Student: How does a binder cover a site that mixes oily side chains with polar groups, when burying the first is favorable but taking water from the second has a cost? The target is segregation and condensation protein B from Bacilli, possibly a single domain of it, and the binder is an 87-residue miniprotein.

Target sequence: MFEVDGVSYTLKFNKQKLKTIELTANTSVVGEITKNNGILRYSLIEQLFSFGLVEEKTNEAVKQKKALELFEGVVEENGLISLNMAIIEKLQDDLGFMFR

Starting binder: SFYELLLEAYKIAFRLKFGGGAVTPKEREKLRRFLEELERREPEDEAAQRLIRRIKEVLAAPGEIPPEVAEEFYRDIKEVIQEVEAQ

A model of the two together, with the target as the first chain:
Amino acid sequence: MFEVDGVSYTLKFNKQKLKTIELTANTSVVGEITKNNGILRYSLIEQLFSFGLVEEKTNEAVKQKKALELFEGVVEENGLISLNMAIIEKLQDDLGFMFR
Amino acid sequence: SFYELLLEAYKIAFRLKFGGGAVTPKEREKLRRFLEELERREPEDEAAQRLIRRIKEVLAAPGEIPPEVAEEFYRDIKEVIQEVEAQ
Repeated sequence: MFEVDGVSYTLKFNKQKLKTIELTANTSVVGEITKNNGILRYSLIEQLFSFGLVEEKTNEAVKQKKALELFEGVVEENGLISLNMAIIEKLQDDLGFMFR
Repeated sequence: SFYELLLEAYKIAFRLKFGGGAVTPKEREKLRRFLEELERREPEDEAAQRLIRRIKEVLAAPGEIPPEVAEEFYRDIKEVIQEVEAQ
């Protein structure tokens, strides 16, 4: 969860979002995480963030242009690897992924 | 570089947390190099000092890393990464 201009945002994943992300990126998210011991490539971090991003109070998706602006801000403020770790934790929380 | 050593340590912590097992000889060497660089920097912050102690605990383990130690190592690494990236 984070706040920009008084609006709270969070990441939320479900199976449909995951299917869309994997088709768009032409890769397995769990496979990428396992292969690289928890490090995702930049483009996959961006896609997971953009598709997962919702306004916290409404649970409504954020439009692509705004999501990419927020992505850039989060990376600049918190760092790319910190965001990488947060995304993996949210995927576990929402989808129950096991990375063994 | 320091950042590269930190990322290699993160990958080891990830593997231990989610895959289990013992630290391999190659991983042990990477952790020793990272520990040396951490200690050389003489960090004053608690997260880095806690990570130093944790790495020593992990390196001292004779076999499989207990799950609770692997979890704590992963958490300690994560905190240091967050500090480094937050500036």

Tutor: Every effect on binding we discuss, like every structure, is a computed prediction and not a measurement. The binder starts with helices 1 and 4 against the target, and each step is compared with the incumbent, the best design so far.

Student: What does p.Glu85Val do, in binder helix 4?

Tutor: It is predicted to be very harmful. Glu85 rests against target Gly79 and Ile81 and hydrogen-bonds to the backbone of Leu80, Ile81 and Ser82, plus the Ser82 side chain. Valine only grazes target Asn78 and Ser82, and binder Tyr10 loses its hydrogen bond to the target's Gly38 backbone. Leu80 begins a target helix, where exposed backbone NH groups probably welcome a carboxylate.

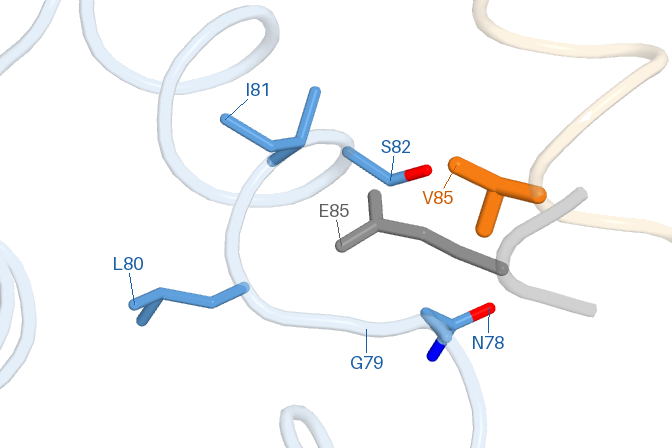
The p.Glu85Val swap, old side chain gray and new orange, with target Asn78 through Ser82 in blue. Throughout, dashed lines are the polar contacts of just the one model drawn; the text follows the consensus of the predictions, so the two can differ.

Student: And p.Lys11His, in helix 1?

Tutor: This swap is also predicted to be very harmful. Lys11 lies against target loop residues Asn37 and Ile39. The histidine variant cannot be placed reliably, so its contacts offer no explanation.

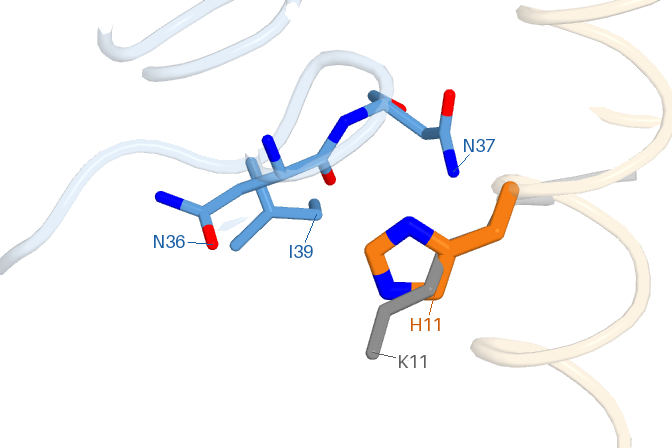
The p.Lys11His swap beside target Asn36, Asn37 and Ile39.

Student: What about p.Phe14Val, a turn further along?

Tutor: The predicted harm is large. Phe14 touches target Ile33, Asn37, Gly38, Ile88 and Phe99. There is no trustworthy placement for the variant, but valine is plausibly too small to span that largely hydrophobic patch.

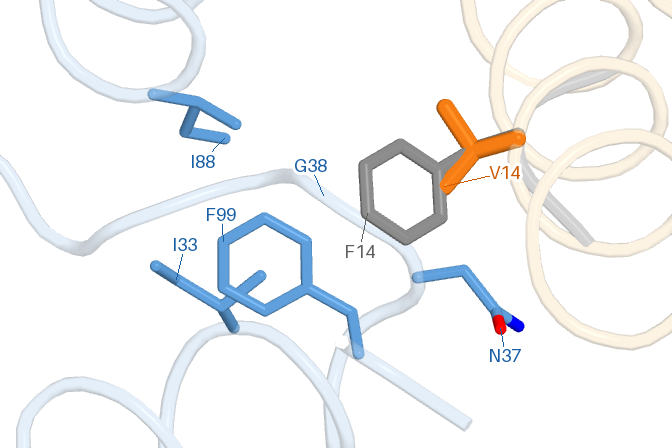
The p.Phe14Val variant laid onto the earlier pose, with target Ile33, Asn37, Gly38, Ile88 and Phe99.

Student: How does p.Lys11Gln fare?

Tutor: It is predicted to be helpful, and gives a new incumbent. Glutamine keeps lysine's contacts with target Asn37 and Ile39, and its neutral amide adds a hydrogen bond to the Asn36 backbone. The swap also removes a positive charge, so the gain need not come from that bond.

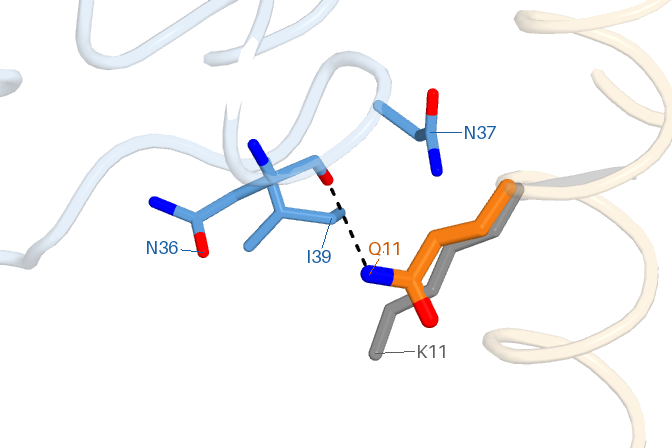
The p.Lys11Gln swap with target Asn36, Asn37 and Ile39.

Student: What happens with p.Glu85Lys?

Tutor: Reversing the charge is predicted to be very harmful. Lysine leans on target Asn78 and Ser82 but makes none of glutamate's hydrogen bonds, and binder Phe14 loses touch with target Phe99. A cation probably suits the partly positive start of a helix poorly.

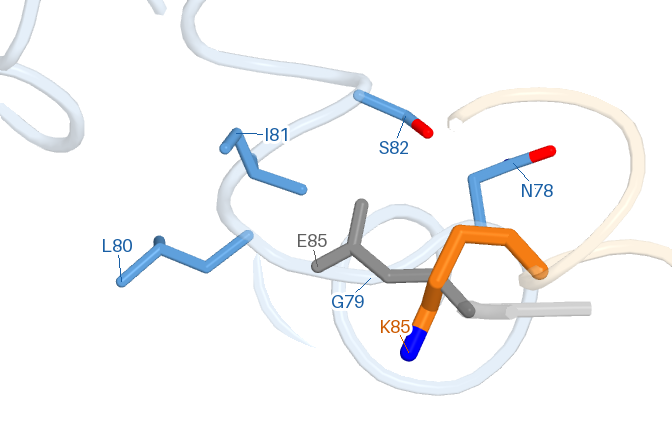
The p.Glu85Lys swap with target Asn78 through Ser82.

Student: And p.Gln82Arg, also in binder helix 4?

Tutor: This step is predicted to be helpful, so Arg82 joins Gln11 in the incumbent. Glutamine sits against target Met85, whereas arginine only brushes target Ser82 and Met85. Such light contacts do not explain the gain.

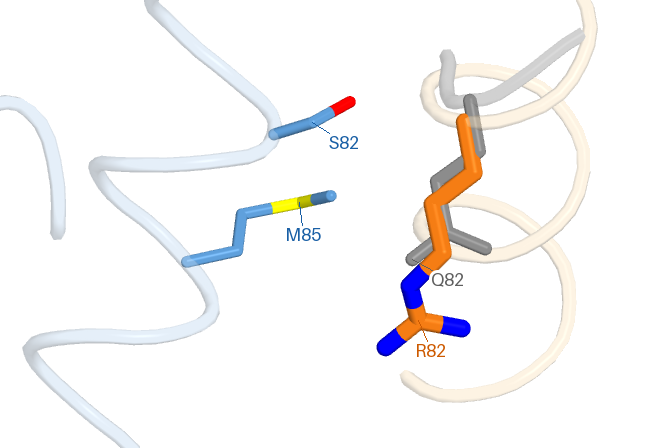
The p.Gln82Arg swap near target Ser82 and Met85.

Student: What does p.Gln11Thr do?

Tutor: It is predicted to be harmless, with no real gain, so Gln11 stays. Threonine keeps target Asn37 but gives up Ile39 and the Asn36 hydrogen bond, which suggests that bond is dispensable.

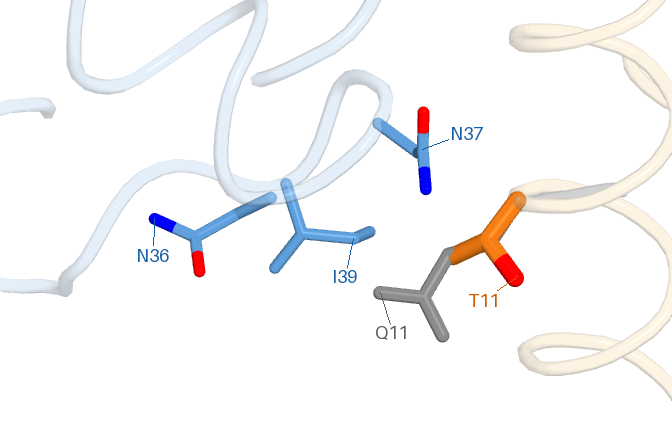
The p.Gln11Thr swap with target Asn36, Asn37 and Ile39.

Student: How about p.Arg15Asn, in helix 1?

Tutor: Harmless, by prediction, and the incumbent stands. Both side chains merely skim target Asn37, so there is probably little to lose.

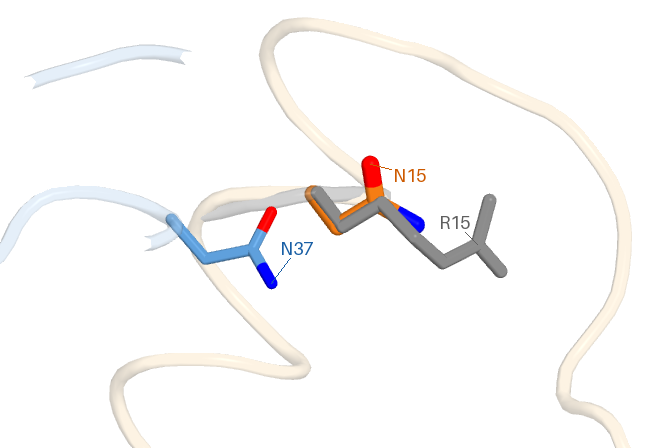
The p.Arg15Asn swap beside target Asn37.

Student: What does p.Glu85Val do now that the binder has Gln11 and Arg82?

Tutor: Again it is predicted to be very harmful. Valine trades glutamate's hydrogen bonds for contact with target Asn78, and binder Tyr10 loses its bond to target Gly38. Binder Lys78 and Arg82 gain salt bridges to target Glu89, but these apparently cannot compensate.

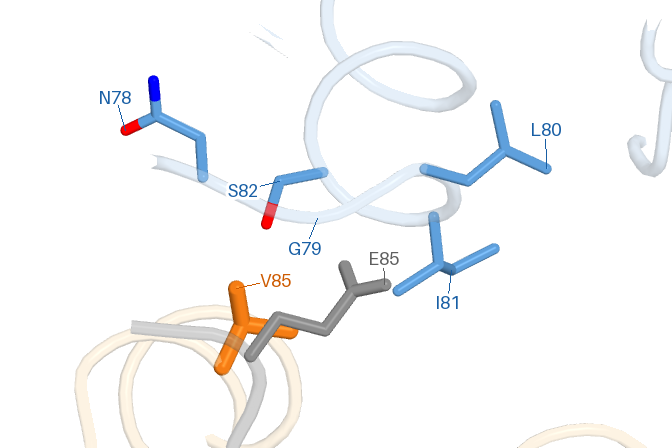
The p.Glu85Val swap with target Asn78 through Ser82.

Student: And p.Gln11Asn?

Tutor: Shortening the amide side chain is predicted to be very harmful. Asparagine retains target Asn37 but loses Ile39 and the Asn36 bond, while binder Phe18 parts from target Gln92. Threonine gives up the same local contacts at no cost, so those losses alone cannot explain this result.

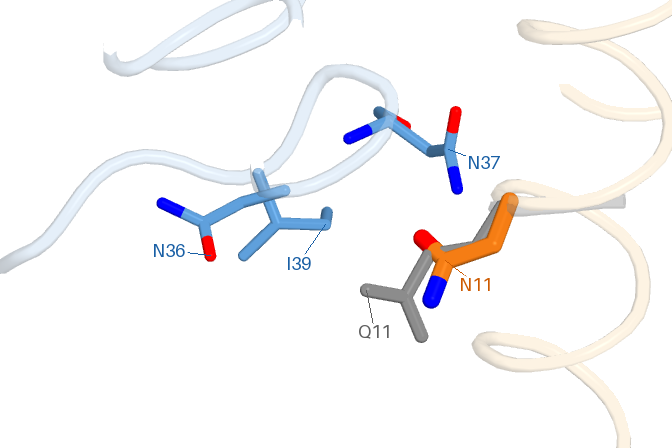
The p.Gln11Asn swap with target Asn36, Asn37 and Ile39.

Student: What comes of p.Arg15Lys?

Tutor: The swap is predicted to be harmless. Lysine keeps the charge and settles more fully against target Asn37 than arginine does, but brings no clear advantage, so Arg15 remains.

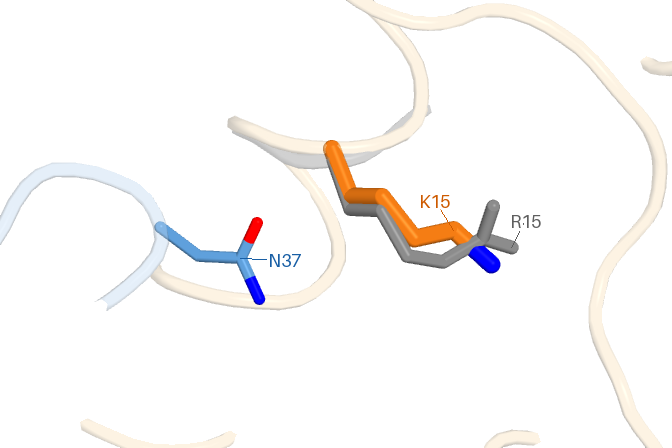
The p.Arg15Lys swap beside target Asn37.

Student: What about p.Leu7Phe, earlier in helix 1?

Tutor: It is predicted to be very harmful. Both residues contact target Ile81, so no lost partner accounts for it. The larger, rigid ring may be hard to accommodate.

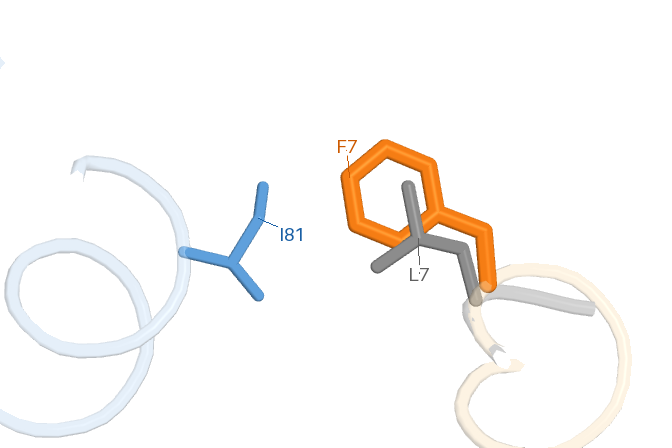
The p.Leu7Phe swap next to target Ile81.

Student: And p.Phe14Tyr?

Tutor: Adding the hydroxyl is predicted to be harmful. Tyrosine still meets target Ile33, Asn37 and Gly38 but loses Ile88 and Phe99, and binder Phe18 also loses Phe99. A polar tip probably fits poorly at the oily end of this patch.

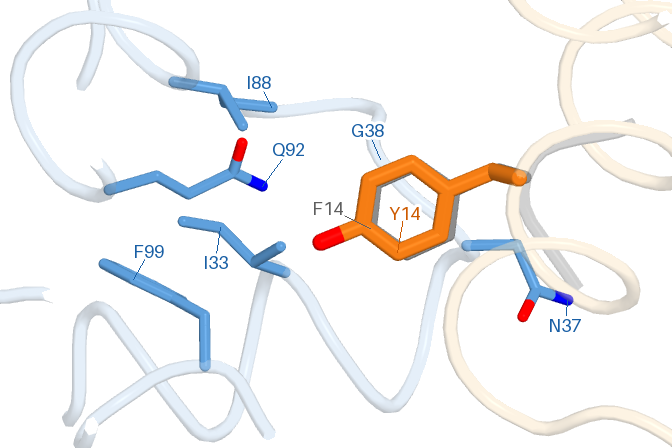
The p.Phe14Tyr swap with target Ile33, Asn37, Gly38, Ile88, Gln92 and Phe99.

Student: How does p.Leu7Val turn out?

Tutor: This swap is predicted to be helpful, and Val7 enters the incumbent alongside Gln11 and Arg82. Its contact moves from target Ile81 to Ile39. Taken with the phenylalanine result, that suggests a compact hydrophobic side chain fits best here.

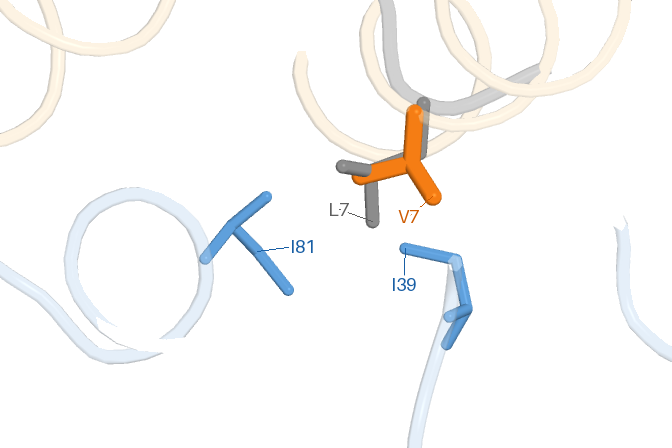
The p.Leu7Val swap with target Ile39 and Ile81.

Student: What does p.Ala61Ser do, in a binder loop?

Tutor: It is predicted to be harmless, and is not kept. Neither small residue makes lasting contact with the target.

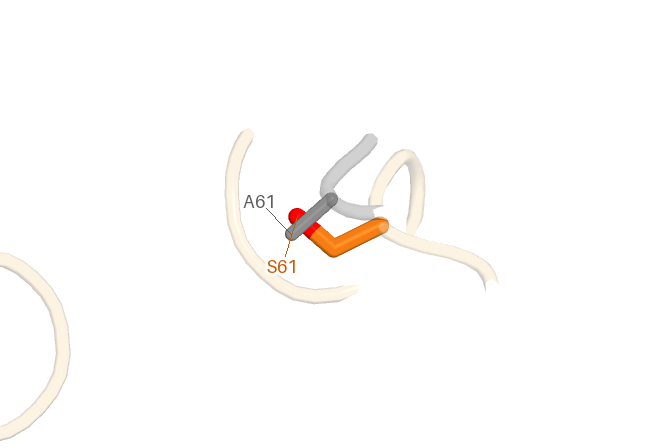
The p.Ala61Ser swap, with no target residue close enough to draw.

Student: And p.Phe34Ala, in helix 2?

Tutor: Removing the ring is predicted to be harmless, though Phe34 stays. Neither residue steadily engages the target, which may be why so large a change matters so little.

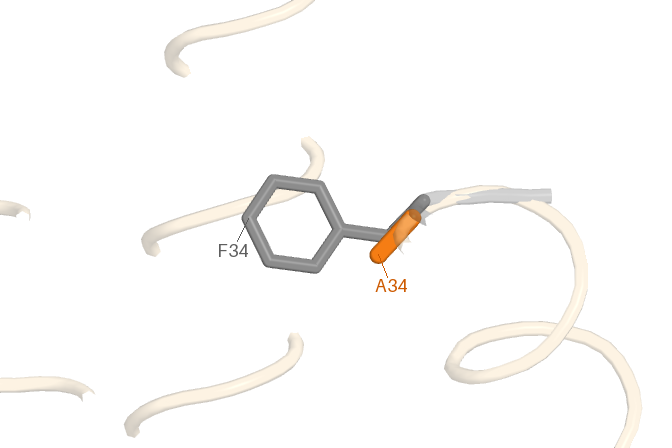
The p.Phe34Ala swap, too far from the target for any of its residues to appear.

Student: What about p.Lys26Glu, in the same helix?

Tutor: This charge reversal is predicted to be harmless, leaving the incumbent unchanged. The position has no consistent target partner with either charge.

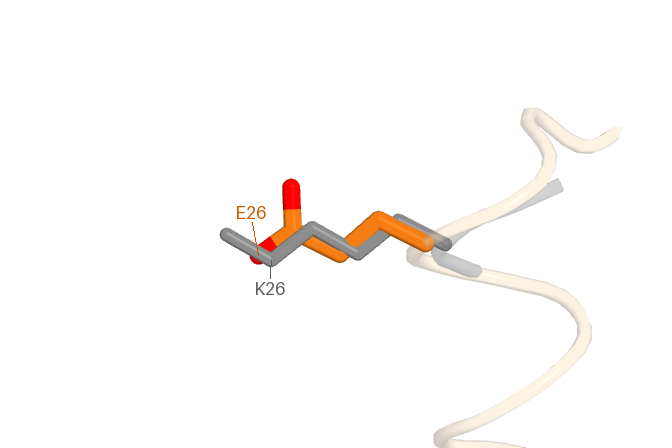
The p.Lys26Glu swap, with no target residue near enough to show.

Student: How does p.Glu85Asp fare?

Tutor: The shorter acid is predicted to be harmless, but does not displace Glu85. Aspartate touches target Gly79 and Ser82 and keeps both Ser82 hydrogen bonds, losing those to the Leu80 and Ile81 backbone. Binder Tyr3 gains contact with target Ile81. Set beside valine and lysine, this suggests that the carboxylate matters more than the full set of bonds.

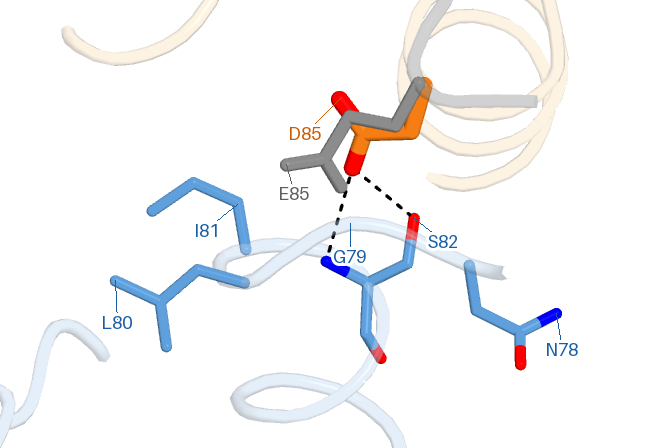
The p.Glu85Asp swap with target Asn78 through Ser82.

Student: Which design is best overall?

Tutor: The one carrying p.Leu7Val, p.Lys11Gln and p.Gln82Arg. It is predicted to be far better than the start, and its interface is modelled with confidence.

Final binder: SFYELLVEAYQIAFRLKFGGGAVTPKEREKLRRFLEELERREPEDEAAQRLIRRIKEVLAAPGEIPPEVAEEFYRDIKEVIREVEAQ

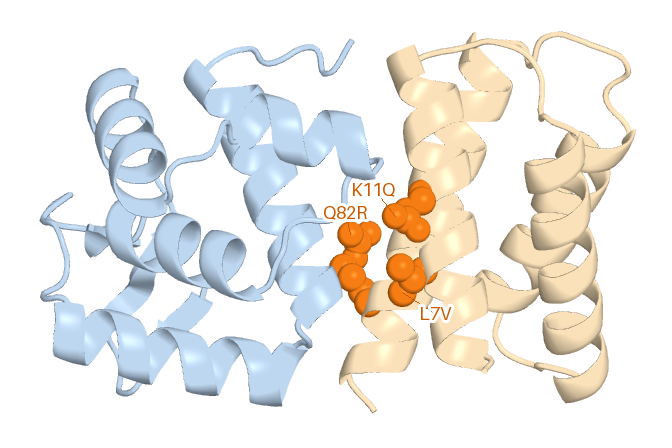
The final complex, target pale blue and binder pale orange, with side chains that differ from the start as orange spheres.

Student: So what does this target want from a binder?

Tutor: The predictions favor an acid at binder position 85, glutamate or aspartate, facing the start of the target helix at Leu80 to Ser82. They favor phenylalanine at 14, reaching target Ile88 and Phe99, and compact valine at 7. Glutamine or threonine suits 11, and arginine does better than glutamine at 82, for reasons the contacts leave open.

Around these, binder Tyr10 hydrogen-bonds to target Gly38, binder Phe18 covers target Gln92 and Phe99, and binder Lys78 and Ile81 rest on target Met85, although no swap tests them. Binder positions 15, 26, 34 and 61 tolerate the changes tried. The predictions argue against valine or lysine at 85, valine or tyrosine at 14, histidine or asparagine at 11, and phenylalanine at 7.